# Fitting a minibinder to a strand edge on a Terrabacter DUF306 protein

An exposed strand edge asks two things of a binder: backbone hydrogen bonds in the right register, and side chains that fit the surface alongside. On this target, a DUF306 domain-containing protein from Terrabacter, that surface is chemically mixed, with methionine, alanine and threonine lying among arginines and acidic residues. The binder has to cover the nonpolar parts while accommodating the charges around them.

All structures here are computed, and every statement about binding rests on a prediction for the interface rather than a measurement.

Target: MVDEVLAGTTWVVEQVGGVVTTDPRPQLSFDAEGRVTGSTGVNRVMGRYEAADGMLAVLDAATTRMAGPPEAMEQEQRLLAVLSEPQPLVVDGDHLRLGDAETVALLARPAGT

Starting binder, 63 residues: SRSWRRPRYRVLIYVYDLDEGKYVVFEVKIADLEDLEDTIEMLEENGFEILYYEIFPLPRRRR

This is the structural model for those sequences.
Amino acid sequence: MVDEVLAGTTWVVEQVGGVVTTDPRPQLSFDAEGRVTGSTGVNRVMGRYEAADGMLAVLDAATTRMAGPPEAMEQEQRLLAVLSEPQPLVVDGDHLRLGDAETVALLARPAGT
Amino acid sequence: SRSWRRPRYRVLIYVYDLDEGKYVVFEVKIADLEDLEDTIEMLEENGFEILYYEIFPLPRRRR
Repeated sequence: MVDEVLAGTTWVVEQVGGVVTTDPRPQLSFDAEGRVTGSTGVNRVMGRYEAADGMLAVLDAATTRMAGPPEAMEQEQRLLAVLSEPQPLVVDGDHLRLGDAETVALLARPAGT
Repeated sequence: SRSWRRPRYRVLIYVYDLDEGKYVVFEVKIADLEDLEDTIEMLEENGFEILYYEIFPLPRRRR
């Protein structure tokens, strides 16, 4: 049920690790075969995901190792830290949220909005 | 339930991007080395030719 809510969706990350993102913003796309792909804003990301029981787990995400400006590298680090562990997941029609109820680890909006 | 496990290895995977015609390095953190084959297959399916890889153990956790 929950994993179907992400299938075929693409998200622009607006906040990660408590910090509002800046361009180039990270993006994440989820397909129906359990793949997640995207960008940290600097590097490409490819991996597998499982979404169930109100949790998102990104498994074995591979990232490229390009260097960028310090601010973009800090933004990348925050994103990868969030994705490195299973996260509580809430999806509504307008937002993707990761993290527990007290601390939101990531907020994203649908791409093209 | 879920098979997520805490990573124990950092792997650098050196590839050739067949679509863009350039060399690229991917980094992945995995719990078991047997999982590396799944990552390699994913990269091959996405247009990367695997050249070689380097495996680094992640630091042990302190208590």

In the starting model, the binder's second strand pairs with the target, Val25 bonding through its backbone to target Arg65 and Glu27 to target Thr63. The binder's Phe26 and Val28 lie against the same stretch, while its Met42, Asn46 and Phe48 gather around target Met46. Each variant makes one replacement in the best design so far and is compared with that design.

## 1. Position 38 in the helix

Changing aspartate 38 to glutamate leaves predicted affinity about the same. The aspartate has no steady contact, whereas the longer glutamate reaches target Arg48 and forms a salt bridge. Elsewhere, the backbone bond from binder Val25 to target Arg65 is lost. The changes may offset each other, or the new ion pair may be worth little. Asp38 stays.

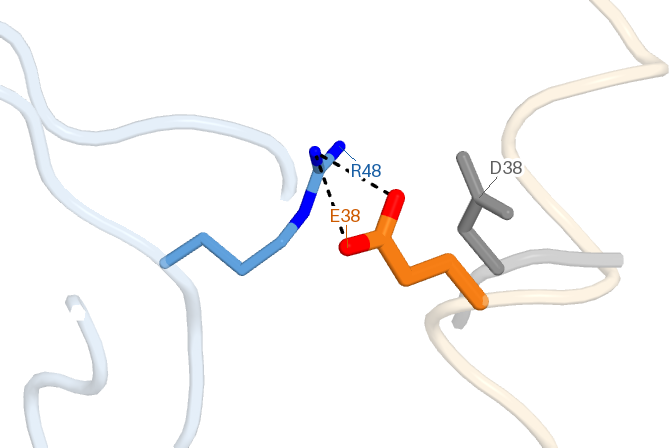
Aspartate 38 to glutamate near target Arg48, with the old side chain gray, the new one orange and target residues blue. Here and below, any dashes link polar atoms that lie close in one sampled model; the text follows the consensus of the predictions, so the two can differ.

## 2. Position 28 in the second strand

With valine 28 changed to histidine, predicted affinity falls sharply. Valine rests against target Asp60, Ala61 and Ala62, but the histidine variant has no reliable bound model, so its contacts cannot be read. A larger, polar ring may not fit so close to the target backbone. Valine remains.

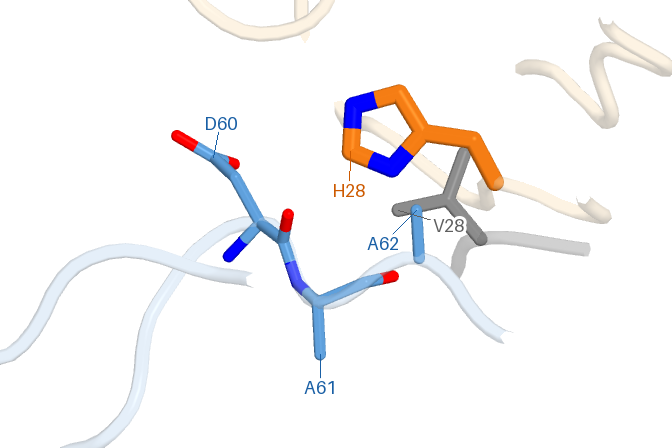
Valine 28 to histidine, with target Asp60, Ala61 and Ala62.

## 3. Position 27 in the second strand

Replacing glutamate 27 with serine makes no appreciable difference to predicted affinity. Serine gives up the salt bridge to target Arg65, yet still touches that residue and keeps the backbone bond to target Thr63. The ion pair therefore looks dispensable. The design keeps glutamate.

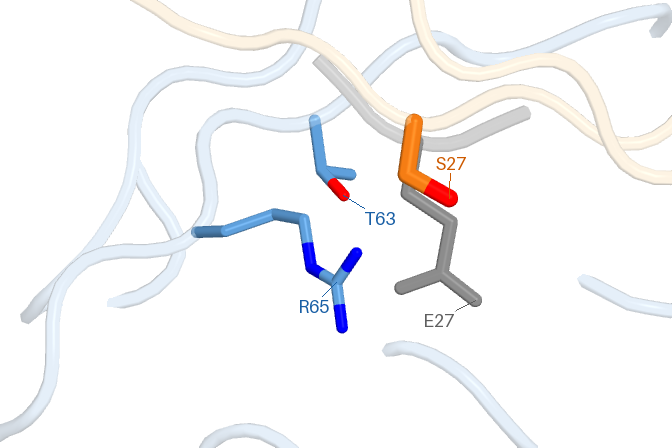
Glutamate 27 to serine beside target Thr63 and Arg65.

## 4. Position 2 in the N-terminal loop

Arginine 2 to alanine leaves predicted affinity essentially level. Arginine lies against target Glu50 in a salt bridge, while alanine only grazes it. A charge pair on a terminal loop often gains little, because water already solvates both partners well. The replacement is not adopted.

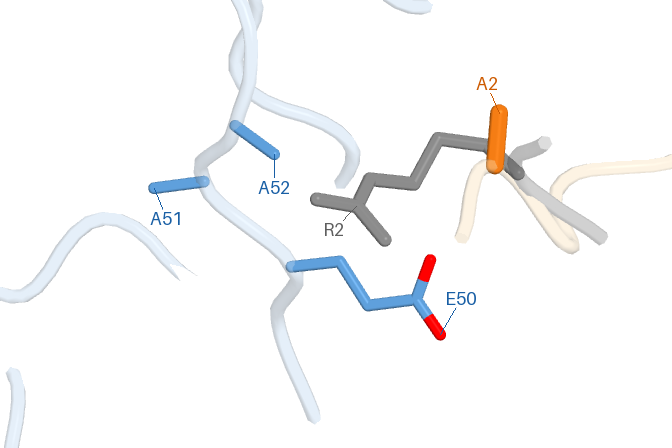
Arginine 2 to alanine near target Glu50, Ala51 and Ala52.

## 5. Position 27 in the second strand

When the replacement is glutamate 27 to valine, predicted affinity decreases. The backbone bond to target Thr63 and the contact with target Arg65 survive, but the salt bridge goes. Serine loses that bridge without penalty, so the likelier cause is valine itself, a branched, nonpolar group beside a charged one. Glutamate stays.

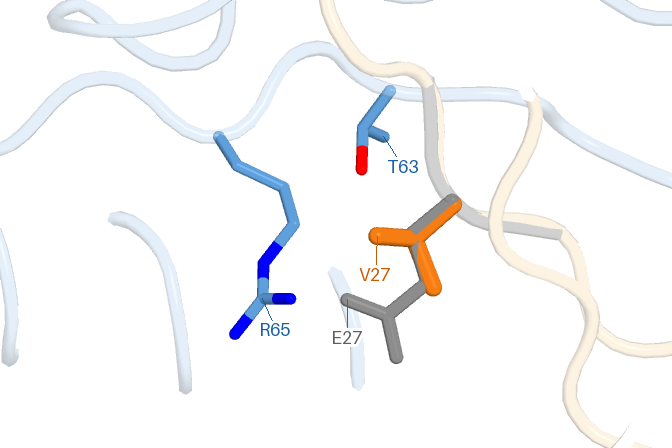
Glutamate 27 to valine, with target Thr63 and Arg65.

## 6. Position 27 in the second strand

Changing glutamate 27 to isoleucine is expected to reduce affinity. Like valine, it keeps the bond to target Thr63 and touches target Arg65 without pairing with its charge. The arginine also trades contact with binder Leu12 for binder Val25. Both replacements favor strands, so their shared penalty suggests that polarity matters more here than strand preference. This variant is dropped.

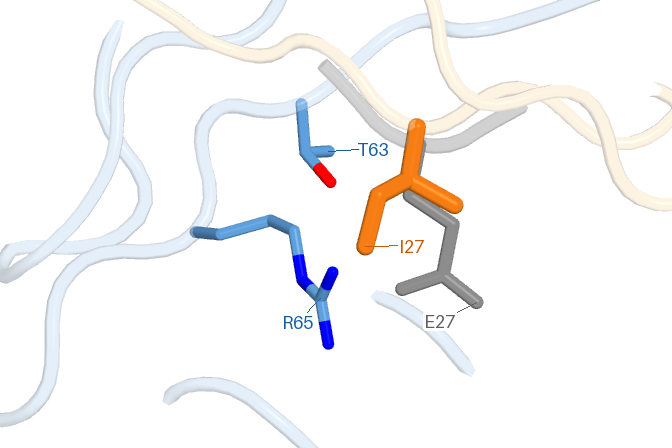
Glutamate 27 to isoleucine next to target Thr63 and Arg65.

## 7. Position 48 in the third strand

With phenylalanine 48 changed to tryptophan, predicted affinity holds steady. Both rings rest on target Arg44 and Met46, whose long side chains suit a flat aromatic face. There appears to be room for the larger ring, but it finds no new partner. Phenylalanine is retained.

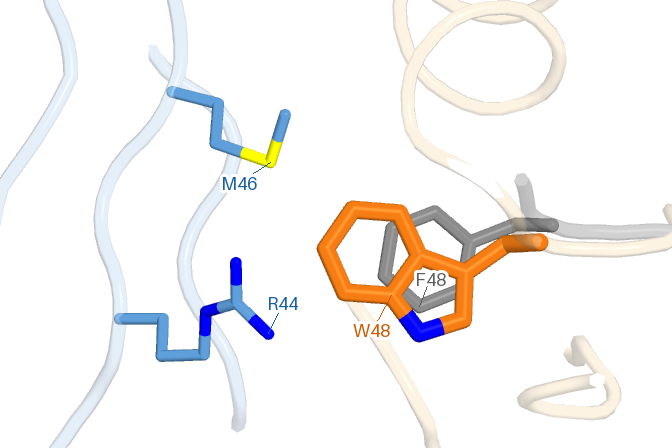
Phenylalanine 48 to tryptophan against target Arg44 and Met46.

## 8. Position 28 in the second strand

With valine 28 changed to alanine, predicted affinity rises. Valine touches target Asp60, Ala61 and Ala62, and alanine only Ala62. Binder Arg2 also comes near target Arg48, a like-charge approach unlikely to help. Taken with the histidine result, the gain suggests a cramped spot where a methyl group lets the strand settle more comfortably. The Ala28 variant becomes the best design so far.

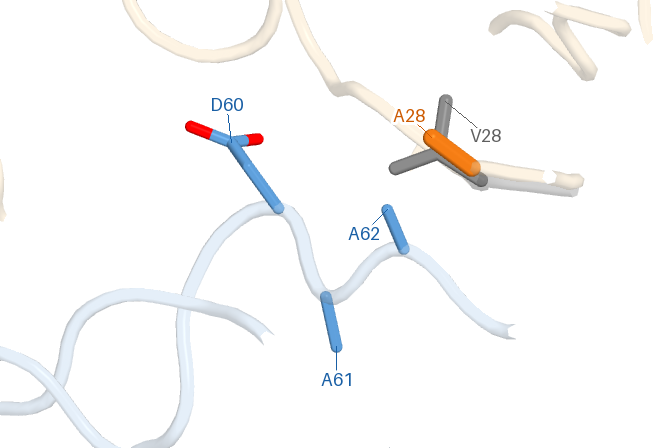
Valine 28 to alanine, with target Asp60, Ala61 and Ala62.

## 9. Position 2 in the N-terminal loop

Exchanging arginine 2 for lysine hardly moves predicted affinity. The arginine now sits close to target Arg48, whereas lysine only brushes target Glu50 and Leu59. A salt bridge from binder Asp17 to target Arg44 also disappears. As with alanine, little seems to depend on this side chain, and Arg2 stays.

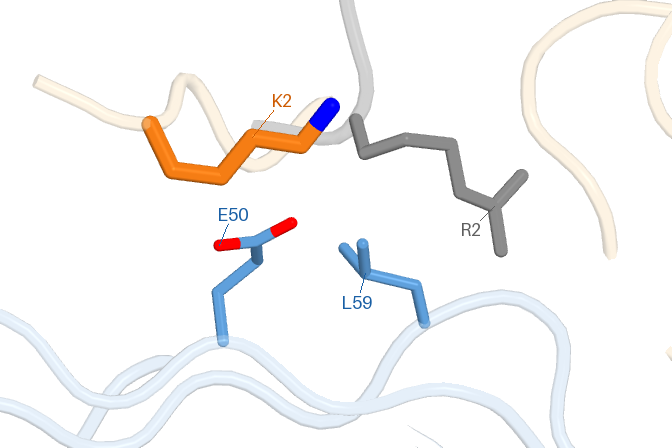
Arginine 2 to lysine near target Glu50 and Leu59, with the old binder laid onto the new pose.

## 10. Position 26 in the second strand

On changing phenylalanine 26 to lysine, predicted affinity decreases steeply. The ring covers target Met46, Ala62, Thr63 and Thr64, while the lysine variant cannot be placed on the target with confidence. Burying a positive charge on this uncharged patch, with arginines nearby, is probably costly. The variant is set aside.

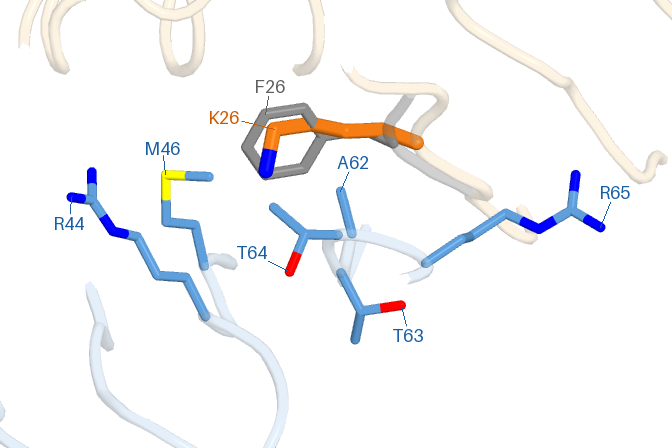
Phenylalanine 26 to lysine among target Arg44, Met46, Ala62, Thr63, Thr64 and Arg65.

## 11. Position 12 in the first strand

Leucine 12 to tyrosine has no clear effect on predicted affinity. Leucine leans on target Arg65, but tyrosine scarcely reaches it, and binder Arg10 no longer sits near that arginine. Lost packing and eased repulsion may cancel, or both may be minor. Leucine is kept.

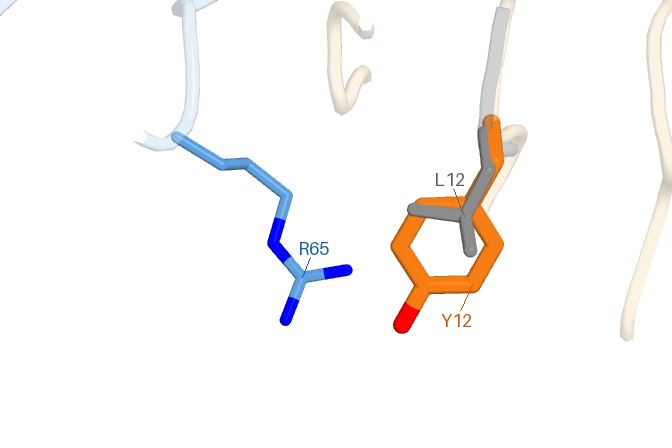
Leucine 12 to tyrosine beside target Arg65.

## 12. Position 35 in the helix

Replacing aspartate 35 with glutamate is expected to reduce affinity greatly. Aspartate sits near the like charge of target Asp60, which glutamate hardly touches, but binder Asp38 now approaches it instead. The binder also loses packing of Ile30 on target Asp60, Met42 on target Arg35 and Phe48 on target Arg44, although its Trp4 gains a hydrogen bond to the backbone of target Ser84. Such scattered changes suggest that one extra methylene disturbs how the whole binder sits. Asp35 remains.

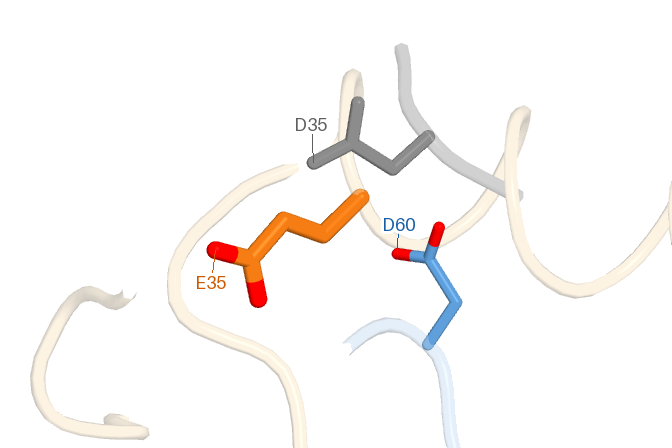
Aspartate 35 to glutamate near target Asp60.

## 13. Position 26 in the second strand

On changing phenylalanine 26 to isoleucine, predicted affinity increases. Isoleucine keeps the contacts with target Ala62, Thr63 and Thr64 but lets go of Met46. Binder Lys29 gains a backbone-to-backbone bond with target Ala61, and binder Asn46 a hydrogen bond with target Arg44. The contact from binder Leu12 to target Arg65 and the salt bridge from binder Asp17 to target Arg44 are lost.

A plausible reading is that a smaller, still nonpolar side chain lets the strands pair over a longer stretch. Ile26 joins Ala28 in the best design so far.

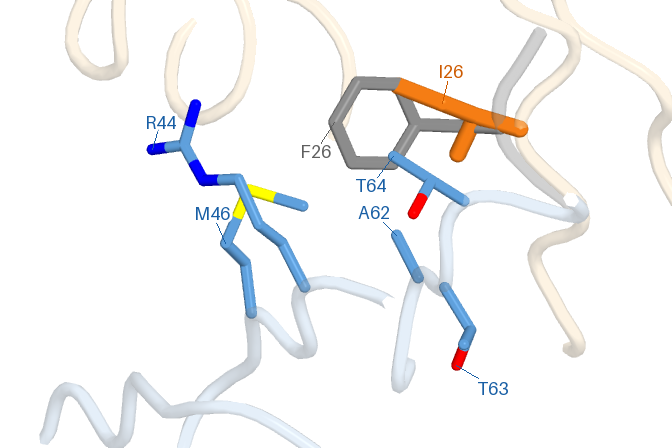
Phenylalanine 26 to isoleucine, with target Arg44, Met46, Ala62, Thr63 and Thr64.

## 14. Position 42 in the helix

With methionine 42 changed to isoleucine, predicted affinity is about unchanged. Both touch target Arg35 and Gly47, but isoleucine exchanges target Met46 for Arg48, and the backbone of binder Ala31 gains a hydrogen bond to target Asp60. Either nonpolar shape seems to serve. Methionine stays.

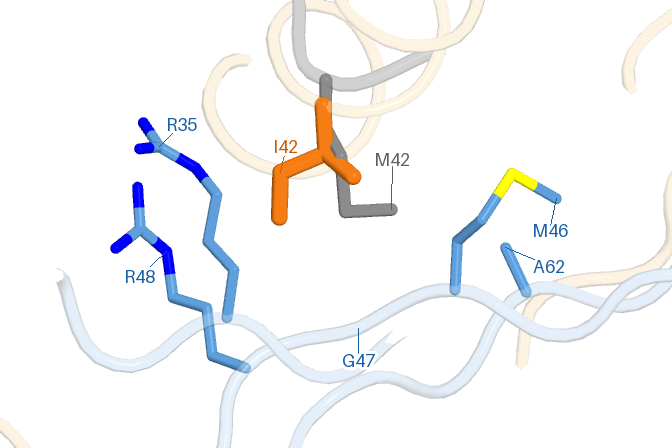
Methionine 42 to isoleucine among target Arg35, Met46, Gly47, Arg48 and Ala62.

## 15. Position 38 in the helix

Aspartate 38 to glutamate, now alongside Ile26 and Ala28, leaves predicted affinity much as it is. A glancing contact with target Arg48 becomes packing and a salt bridge. No backbone bond is lost this time, which strengthens the inference that the bridge itself adds little. Aspartate is retained.

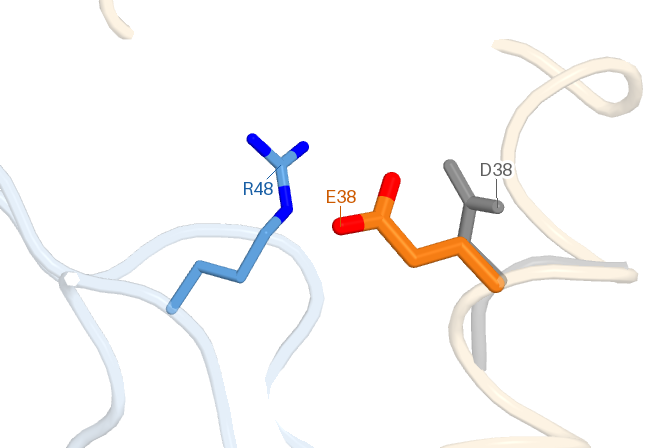
Aspartate 38 to glutamate beside target Arg48.

## 16. Position 22 in the second strand

Changing lysine 22 to valine produces no real shift in predicted affinity. Lysine only skims target Met66, and valine makes no lasting contact, so the position seems to lie at the margin of the interface. The replacement is not carried forward.

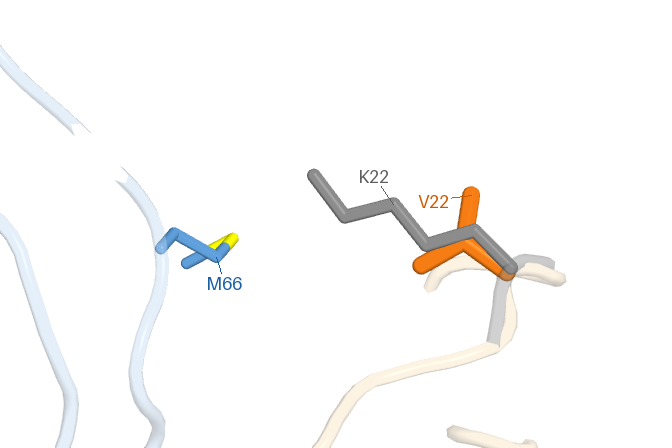
Lysine 22 to valine near target Met66.

## 17. Position 25 in the second strand

After changing valine 25 to glutamate, predicted affinity stays level. Glutamate preserves the backbone bond to target Arg65 and adds side-chain packing and a salt bridge with it. The cost of taking the charges out of water may absorb the benefit. Valine stays.

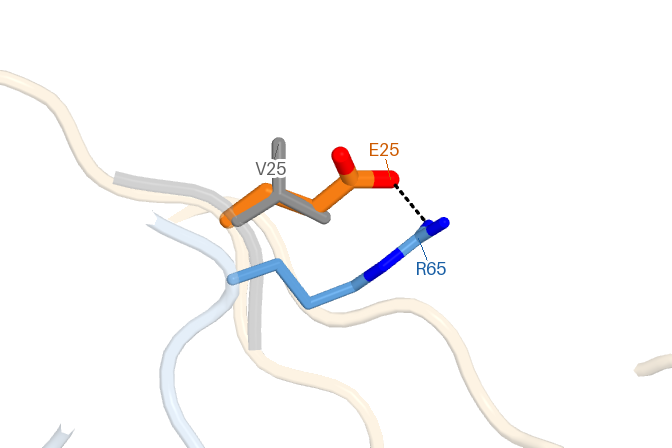
Valine 25 to glutamate against target Arg65.

## 18. Position 48 in the third strand

With phenylalanine 48 changed to isoleucine, predicted affinity falls. In the best design so far the ring covers target Arg44, Met46 and Thr64, while isoleucine barely reaches the first two. New hydrogen bonds from binder Ser1 and Arg2 to target Glu50, and a restored salt bridge from binder Asp17 to target Arg44, do not compensate. Since tryptophan is tolerated, this spot probably needs the reach of a ring. Phe48 remains.

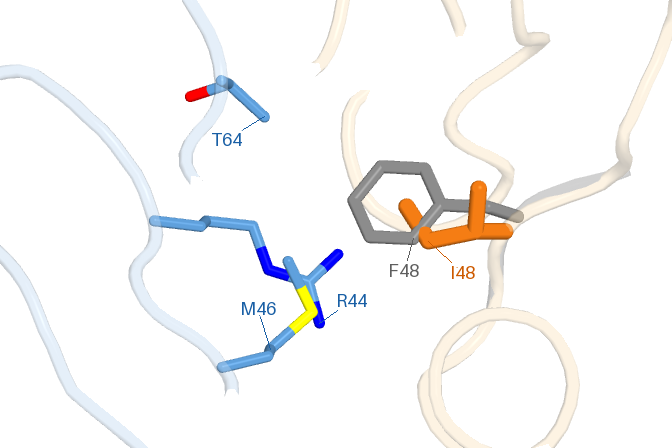
Phenylalanine 48 to isoleucine, with target Arg44, Met46 and Thr64.

## 19. Position 27 in the second strand

Replacing glutamate 27 with phenylalanine is expected to reduce affinity markedly. Both residues bond to the backbone of target Thr63 and touch target Arg65, and by now glutamate has no salt bridge to lose. The contacts do not explain the drop, though it fits the pattern of nonpolar residues faring poorly here. Glutamate is kept.

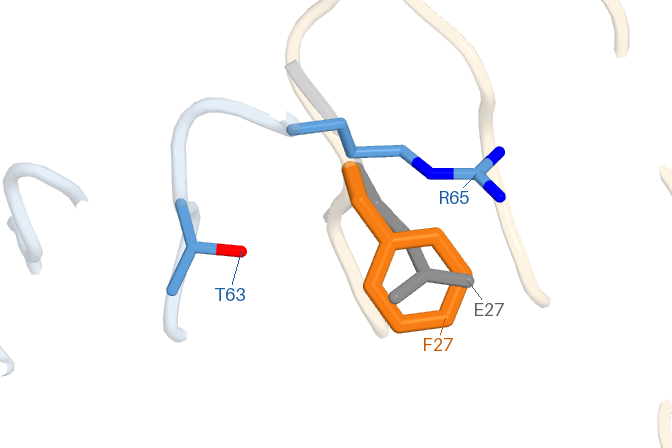
Glutamate 27 to phenylalanine beside target Thr63 and Arg65.

## What this target wants from a binder

The best design overall carries two replacements, valine 28 to alanine and phenylalanine 26 to isoleucine. Its modelled interface is confident, and its predicted affinity is far above that of the starting binder.

Final binder: SRSWRRPRYRVLIYVYDLDEGKYVVIEAKIADLEDLEDTIEMLEENGFEILYYEIFPLPRRRR

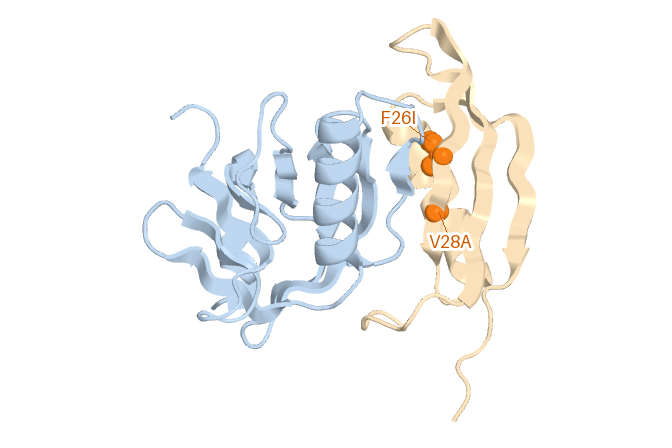
The final complex, with the target pale blue, the binder pale orange and side chains that differ from the start as orange spheres.

The predictions favor an interface built on strand pairing, with binder Val25, Glu27 and Lys29 bonded to the backbones of target Arg65, Thr63 and Ala61. Between them, the side chains facing the target do best when compact and nonpolar: isoleucine at 26 and alanine at 28. Position 27 does better with a polar residue, either glutamate or serine.

Beside the strand, the models favor an aromatic ring at binder position 48 over target Arg44 and Met46, and accept methionine or isoleucine at 42. In the final model, binder Leu43 and Asn46 also cover target Met46, and binder Trp4 rests on target Ala57 and Pro86, though these positions are untested.

The predictions argue against lysine at 26, histidine at 28, nonpolar residues at 27, isoleucine at 48 and lengthening Asp35 to glutamate. Adding or removing peripheral salt bridges does little for predicted affinity, while both gains come from trimming nonpolar side chains along the paired strand.